# Shaping a helical minibinder for a PIN domain

An arginine, long and positively charged, sits among hydrophobic neighbors on one helix of the target, a PIN domain-containing protein from the Terrabacteria group. The binder is a 67-residue helical miniprotein. Every structure and outcome here comes from a prediction model, with no binding measured.

Target sequence: MVSVYDLKTYKPKSTDKFLFDTNILVFLYNSLNPDLNETKSEVYSNFMAEIVKSGATIYLTSLNLAEFVNVLISREYNIKKQGKDDSYQKKRDFRNSDDYTYAIEQIKPIIRRMLSTFTKLSDNFEELAIENLTNDIKIDFNDEYFNYLCNYNDIKIITDDVDYSLLNSPLEVITANKKMLI

Starting binder: SALRSASLALAYADLPLEMAIYEAKRKEYYGEGVTEENLKKIEQLSKEYEAALEEFKKEVEKEEARQ

Here is the predicted structure of the unmutated complex.
């Protein structure tokens, strides 16, 4: 059973270690896009400010960064695709376009800022018990991987994804999602 | 330490501002236009960044005075 903490009542300690779910990172920093829940954005943003005040560590992994960049690129592709017919493809057309080049050049400063802001974490791949995933994969593979990584490093994950509740794990989850809070 | 906390607060105020500038540039690039509400949000984030910067400078001065 995962341990679930209410983000609104949890008080970060300076010794806490946190990892933000990639979707929360996109959610927090997409402040001009109205397709996100503004109330949840404010709640998670306020919690990030509390973490900073506490002096606790927020980690960034290579998988988080890769997922984040892919989300931004996919958003650009989907916007561009809306003005094209069904033959317009992400790999063959968008990736070779000037639009992709422009998008990449605008994303680079974001990547640099994330790398300088968050504490990079090695994935400890050889020390994780990843082979146990072959017994049961209940949720998205990347989220299962984050479960093992966070447990190994004593990291609390900040997420809105109810799927983490399906895990039989000592994982500590901090959330504003009422569906995860009993 | 207070200096380390202020440095982190500055970095964390900077990232959402950079993201908002990115989103505004994207909106201009695709012809969506940047709304008055978008500009107000950028102004808000800029003010938060400047406040974090001033707090950081204050903590640097305190640390230098100790030495």
């Amino acid at each position: 059973m995962v341990s679930v903490y209410d983000l609104k009542t949890y008080k970060p300690k300076s010794t806490d270690k946190f990892l933000f779910d990639t979707n929360i990172l996109v959610f927090l920093y997409n402040s001009l896009n109205p397709d996100l829940n503004e109330t949840k954005s404010e709640v998670y943003s306020n919690f990030m400010a509390e973490i900073v005040k506490s002096g606790a560590t927020i980690y960034l992994t290579s998988l988080n960064l890769a997922e984040f960049v892919n989300v931004l690129i996919s958003r650009e592709y989907n916007i561009k695709k809306q003005g094209k017919d069904d033959s317009y493809q992400k790999k063959r057309d968008f990736r070779n376009s000037d639009d992709y080049t422009y998008a990449i050049e605008q994303i680079k400063p974001i990547i640099r800022r994330m790398l300088s802001t968050f504490t990079k974490l090695s994935d400890n791949f050889e020390e994780l018990a990843i082979e146990n995933l072959t017994n049961d994969i209940k949720i998205d593979f990347n989220d299962e991987y984050f479960n093992y990584l966070c447990n190994y490093n004593d990291i609390k994950i900040i997420t809105d994804d109810v799927d983490y509740s399906l895990l039989n794990s000592p994982l500590e989850v901090i959330t504003a999602n009422k569906k995860m809070l009993i | 330490s207070a200096l380390r906390s202020a440095s982190l607060a500055l970095a964390y105020a900077d990232l959402p501002l950079e993201m908002a500038i990115y989103e505004a540039k994207r909106k201009e690039y695709y012809g969506e236009g940047v709304t008055e509400e978008n500009l107000k949000k950028i102004e808000q984030l800029s003010k938060e960044y400047e406040a974090a910067l001033e707090e950081f400078k204050k903590e640097v001065e305190k640390e230098e005075a100790r030495q």

Each mutant is made from the working design, the best so far, and compared with it. Edits always refer to the binder. The starting design has no reliable predicted pose, so its residues have no known partners on the target.

## Along the binder's helices

E18W replaces an acid in the first helix with a large aromatic. Where does this mutant land relative to the working design?

Result: Below it, in the prediction. The pose remains uncertain, so no contact explains the drop.

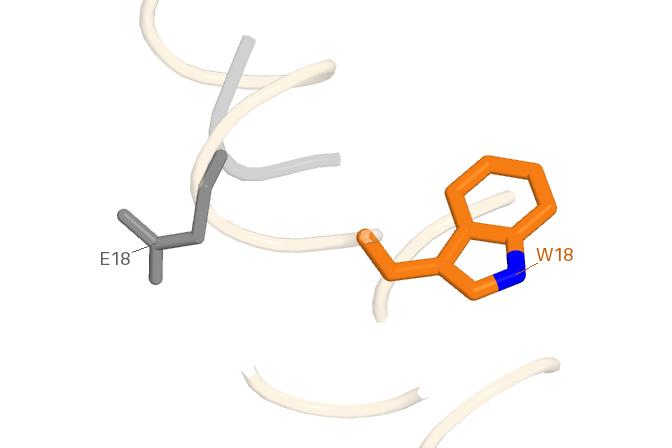
E18W with the old binder laid onto the new pose and no target residue near enough to draw; close-ups show old side chains in gray, new ones in orange and target residues in blue. Each close-up shows one of several predicted models, with close polar atoms joined by dashes; the description keeps to bonds found in a majority of the models.

L8V shortens a hydrophobic side chain early in that helix. What should it do to binding strength?

Result: Probably nothing, the model suggests. Neither version settles on the target.

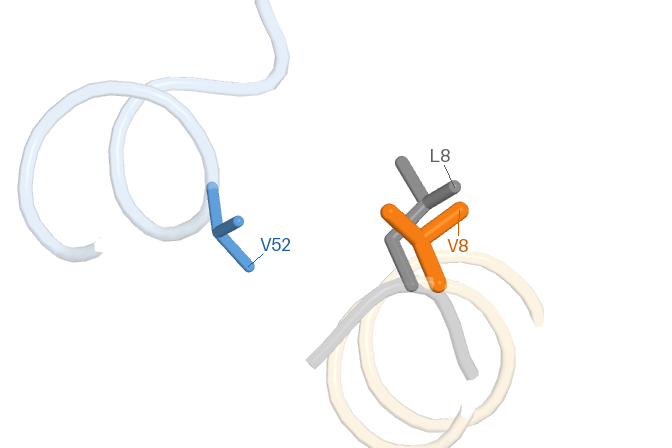
L8V with target Val52.

R26E turns a positive charge negative in the first helix. What is the expected effect?

Result: It is expected to diminish binding. Without a dependable pose, the charge cannot be tied to any partner.

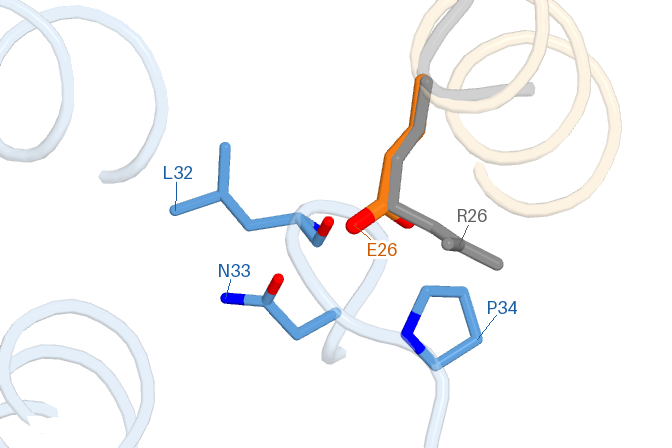
R26E with target Leu32, Asn33 and Pro34, the old binder laid onto the new pose.

Y30F removes a hydroxyl near the end of the first helix. Where does this mutant land?

Result: It is predicted to fall below the working design. Its placement is too uncertain to say why.

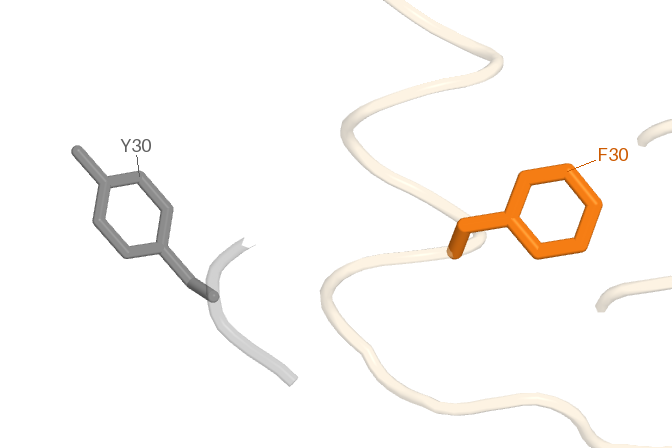
Y30F, the old binder laid onto the new pose, with no target residue within drawing range.

A9V and Y29F together make the first helix more hydrophobic. What might they do to binding?

Result: Probably weaken it, by the model's estimate. No trustworthy pose emerges, and their effects cannot be separated.

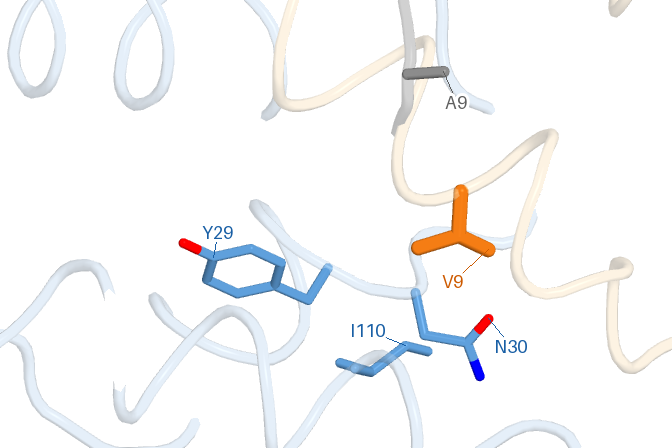
A9V with target Tyr29, Asn30 and Ile110, the old binder laid onto the new pose.

L15F adds a ring to the first helix while K25E reverses a charge. What effect is expected?

Result: Diminished binding is predicted. The pose is still unresolved, and either edit could be responsible.

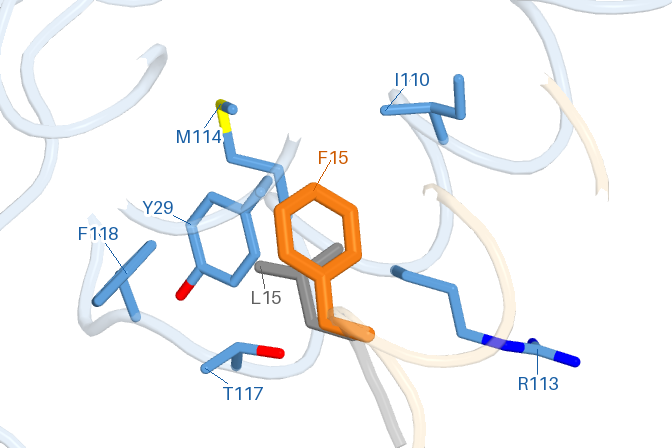
L15F with target Tyr29, Ile110, Arg113, Met114, Thr117 and Phe118.

S5L puts a hydrophobic side chain near the binder's N-terminus. How does this mutant compare?

Result: On par, as modelled. The leucine brings no clear pose, and the serine stays.

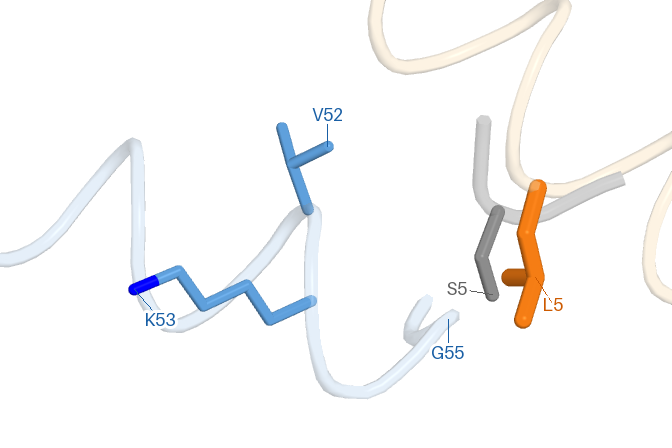
S5L with target Val52, Lys53 and Gly55.

I42S makes a hydrophobic position in the second helix small and polar. What should that do to binding?

Result: The prediction is that it weakens. The isoleucine may help hold the helices together, but there are no reliable target contacts to interpret.

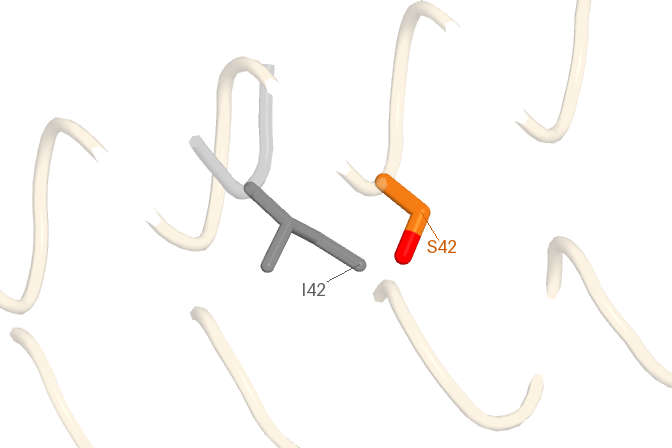
I42S, the old binder laid onto the new pose, with no target residue close enough to show.

K25R swaps one base for another in the first helix, and E50K reverses a charge in the second. What is the expected effect?

Result: Predicted binding is greatly enhanced, and a credible pose appears. Arg25 only grazes target Tyr102 and Gln106, while Lys50 has no lasting target contact. These contacts do not explain so large a gain, and neither edit can be credited alone. Both enter the working design.

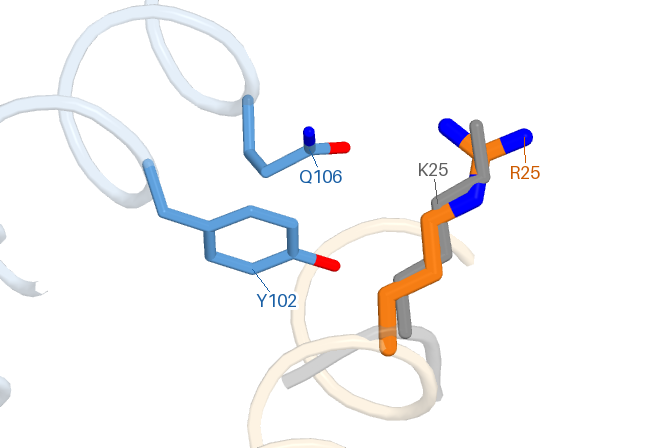
K25R with target Tyr102 and Gln106.

## The middle of the first helix

E18W returns, now that Glu18 lies against target Arg113 and forms a salt bridge with it. Where does the mutant land this time?

Result: Below the working design, the model predicts. Trp18 rests on target Pro109 and Arg113 but cannot make the salt bridge, and the added packing probably fails to repay that loss. Contacts also shift farther along the helix, where Tyr22 leaves target Leu72.

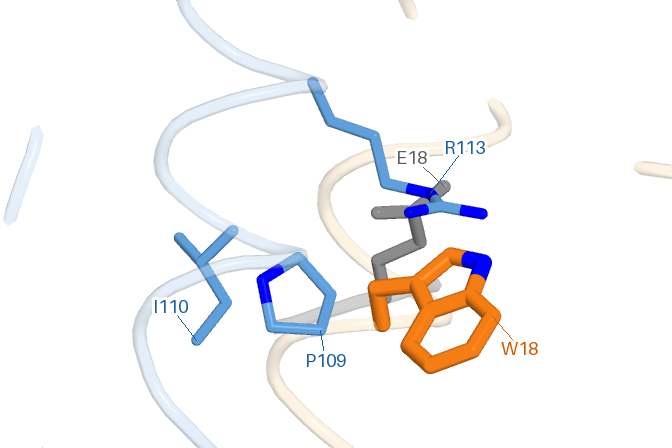
E18W with target Pro109, Ile110 and Arg113.

A24M enlarges an alanine that just brushes target Leu32. What might it do to binding?

Result: Weaken it greatly, in the prediction. Met24 still only skims Leu32. Binder Glu23 and Arg26 gain salt bridges to target Arg75 and Glu76, but respectively lose a hydrogen bond to the Leu32 backbone and packing on Ile79. The bulk may nudge the helix, though the contacts hardly explain the size of the drop.

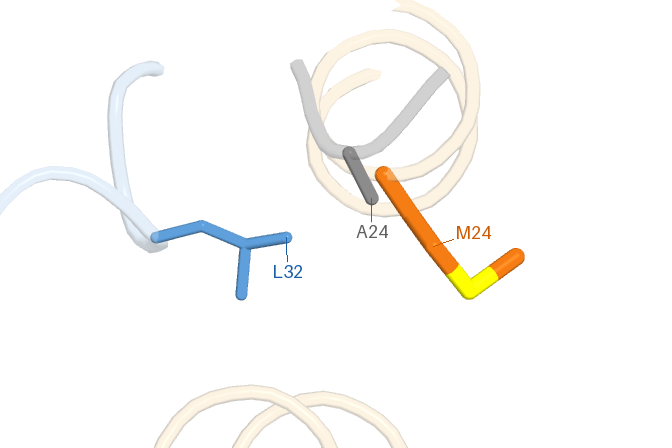
A24M with target Leu32.

R26N shortens and neutralizes an arginine that lies on target Glu76 and Ile79, near the like charge of Arg75. What effect is expected?

Result: Binding is expected to diminish sharply. Asn26 hydrogen-bonds to Glu76 but gives up the packing. Arginine's reach and charge seem to outweigh any repulsion from Arg75, which also fits the earlier setback with R26E.

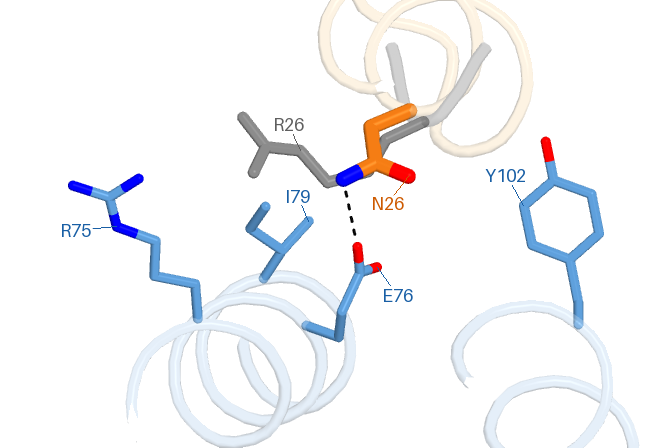
R26N with target Arg75, Glu76, Ile79 and Tyr102.

K27F puts a ring in place of a lysine in slight contact with target Leu32. Where does this mutant land?

Result: Far below the working design, as computed. Phe27 does pack against Leu32, and Arg26 gains a salt bridge to target Glu76. However, binder Tyr22, Arg26 and Tyr30 lose their packing on target Leu72, Ile79 and Lys80, respectively. The new hydrophobic contact may pull the helix away from its other partners.

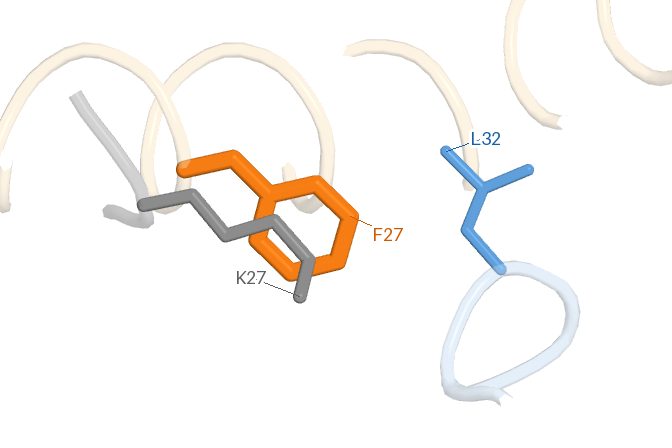
K27F with target Leu32.

P16K replaces a proline within the helix that rests against target Tyr29. What should it do to binding strength?

Result: Probably strengthen it, the model suggests, and the edit is kept. Lys16 maintains the Tyr29 contact. Binder Leu8 now packs on target Val52 and Thr117, and the Ala11 backbone hydrogen-bonds to Thr117, while Tyr12 loses some packing. Proline lacks the backbone NH that a helix uses for hydrogen bonding, so replacing it may let this stretch seat better.

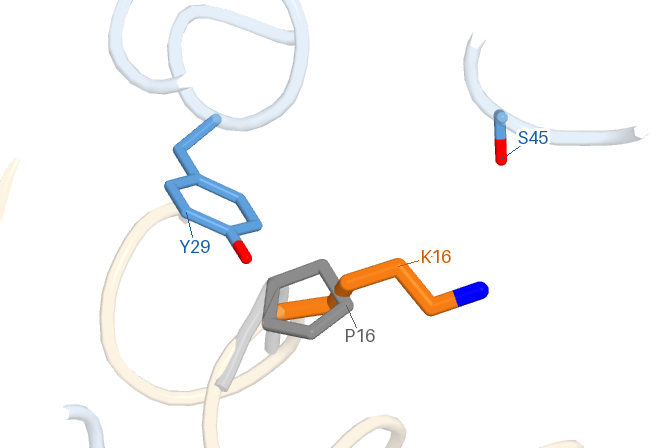
P16K with target Tyr29 and Ser45.

## The ends and flanks of the contact

Y30N shrinks a tyrosine that hydrogen-bonds to target Glu76 and lies against Glu76, Ile79 and Lys80. What is the expected effect?

Result: A large enhancement is predicted, and Asn30 joins the working design. It hydrogen-bonds to both Glu76 and Lys80. Binder Lys16 and Met19 gain packing on target Leu32, and Tyr12 on Thr117, although Tyr12 and Leu15 leave target Tyr29. An amide both donates and accepts hydrogen bonds, which likely suits this charged pair better than a ring. A polar preference would also fit the earlier Y30F result.

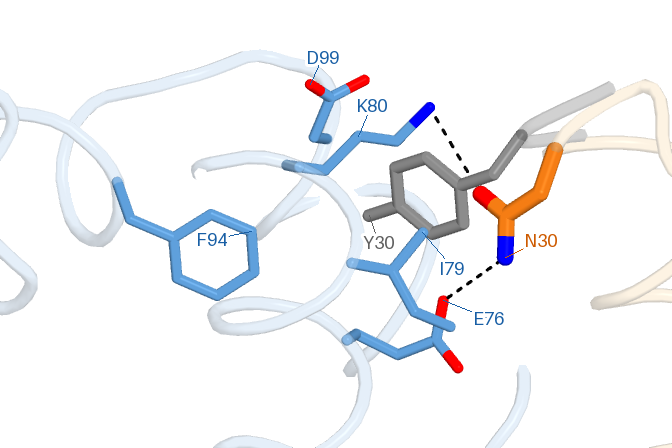
Y30N with target Glu76, Ile79, Lys80, Phe94 and Asp99.

R4S trims an arginine that hydrogen-bonds to target Thr57 and the backbone of Gly55. Where does this mutant land?

Result: About level with the working design in the prediction, so Arg4 stays. Ser4 makes no persistent target contact. Hydrogen bonds at this edge may add little because water can replace them.

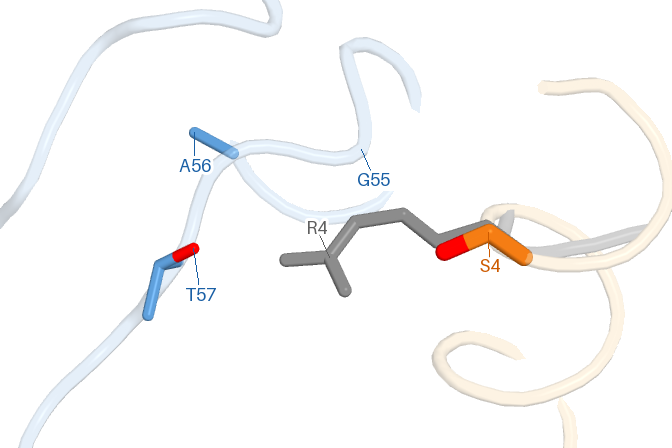
R4S with target Gly55, Ala56 and Thr57.

D14Q neutralizes an aspartate salt-bridged to target Arg113, and Y22L replaces a tyrosine nestled against target Tyr29, Gln106, Ile107 and Ile110. What might the pair do to binding?

Result: Weaken it severely, the model predicts, with no reliable pose left. Losing the charge pair, the broad aromatic contact or both could be the cause.

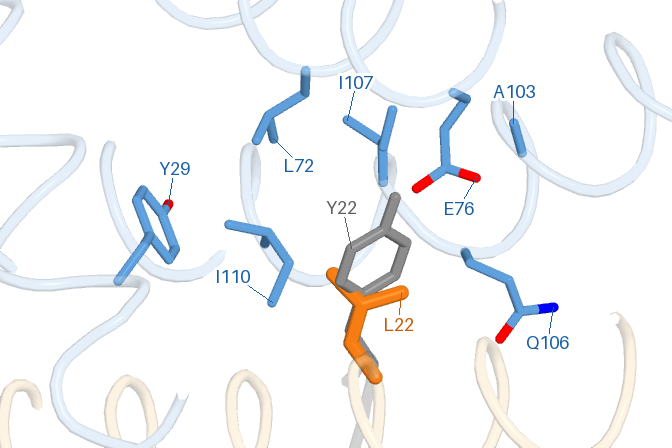
Y22L with target Tyr29, Leu72, Glu76, Ala103, Gln106, Ile107 and Ile110.

## The whole interface

The best design carries P16K, K25R, Y30N and E50K. It is predicted to bind far better than the start, with a confidently modelled interface.

Final binder: SALRSASLALAYADLKLEMAIYEARRKEYNGEGVTEENLKKIEQLSKEYKAALEEFKKEVEKEEARQ

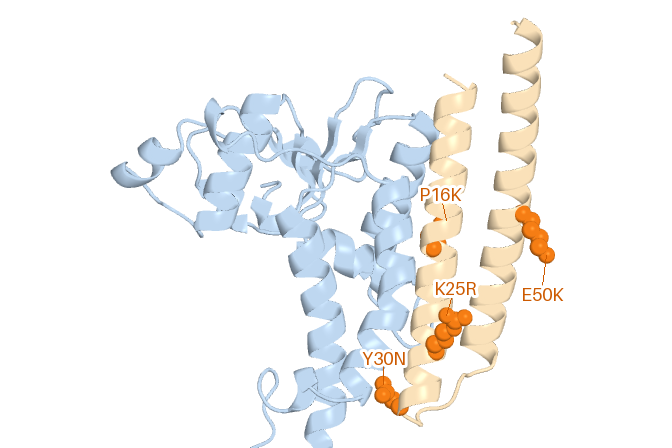
The final complex, with the target pale blue, the binder pale orange and the side chains that differ from the start as orange spheres.

The predictions favor one long helix with a hydrophobic contact face. Binder Leu8, Ala11, Tyr12 and Leu15 cover target Met48, Val52, Arg113, Met114 and Thr117. Met19 and Tyr22 continue the face over target Tyr29, Leu32, Phe68, Ile107 and Ile110. Support for most of these comes from the modelled contacts alone.

Around that face, the predictions favor matched polar groups: acids at binder positions 14 and 18 for target Arg113, arginine at 26 for Glu76, and a small amide at 30 for Glu76 and Lys80. Binder Arg25 hydrogen-bonds to target Gln106, and Lys27 pairs with Asp35. Lysine is preferred to proline at 16, while Arg4 appears dispensable.

The predictions argue against large hydrophobic side chains at binder positions 18, 24 and 27, against a short or acidic residue at 26, and against giving up Asp14 and Tyr22 together.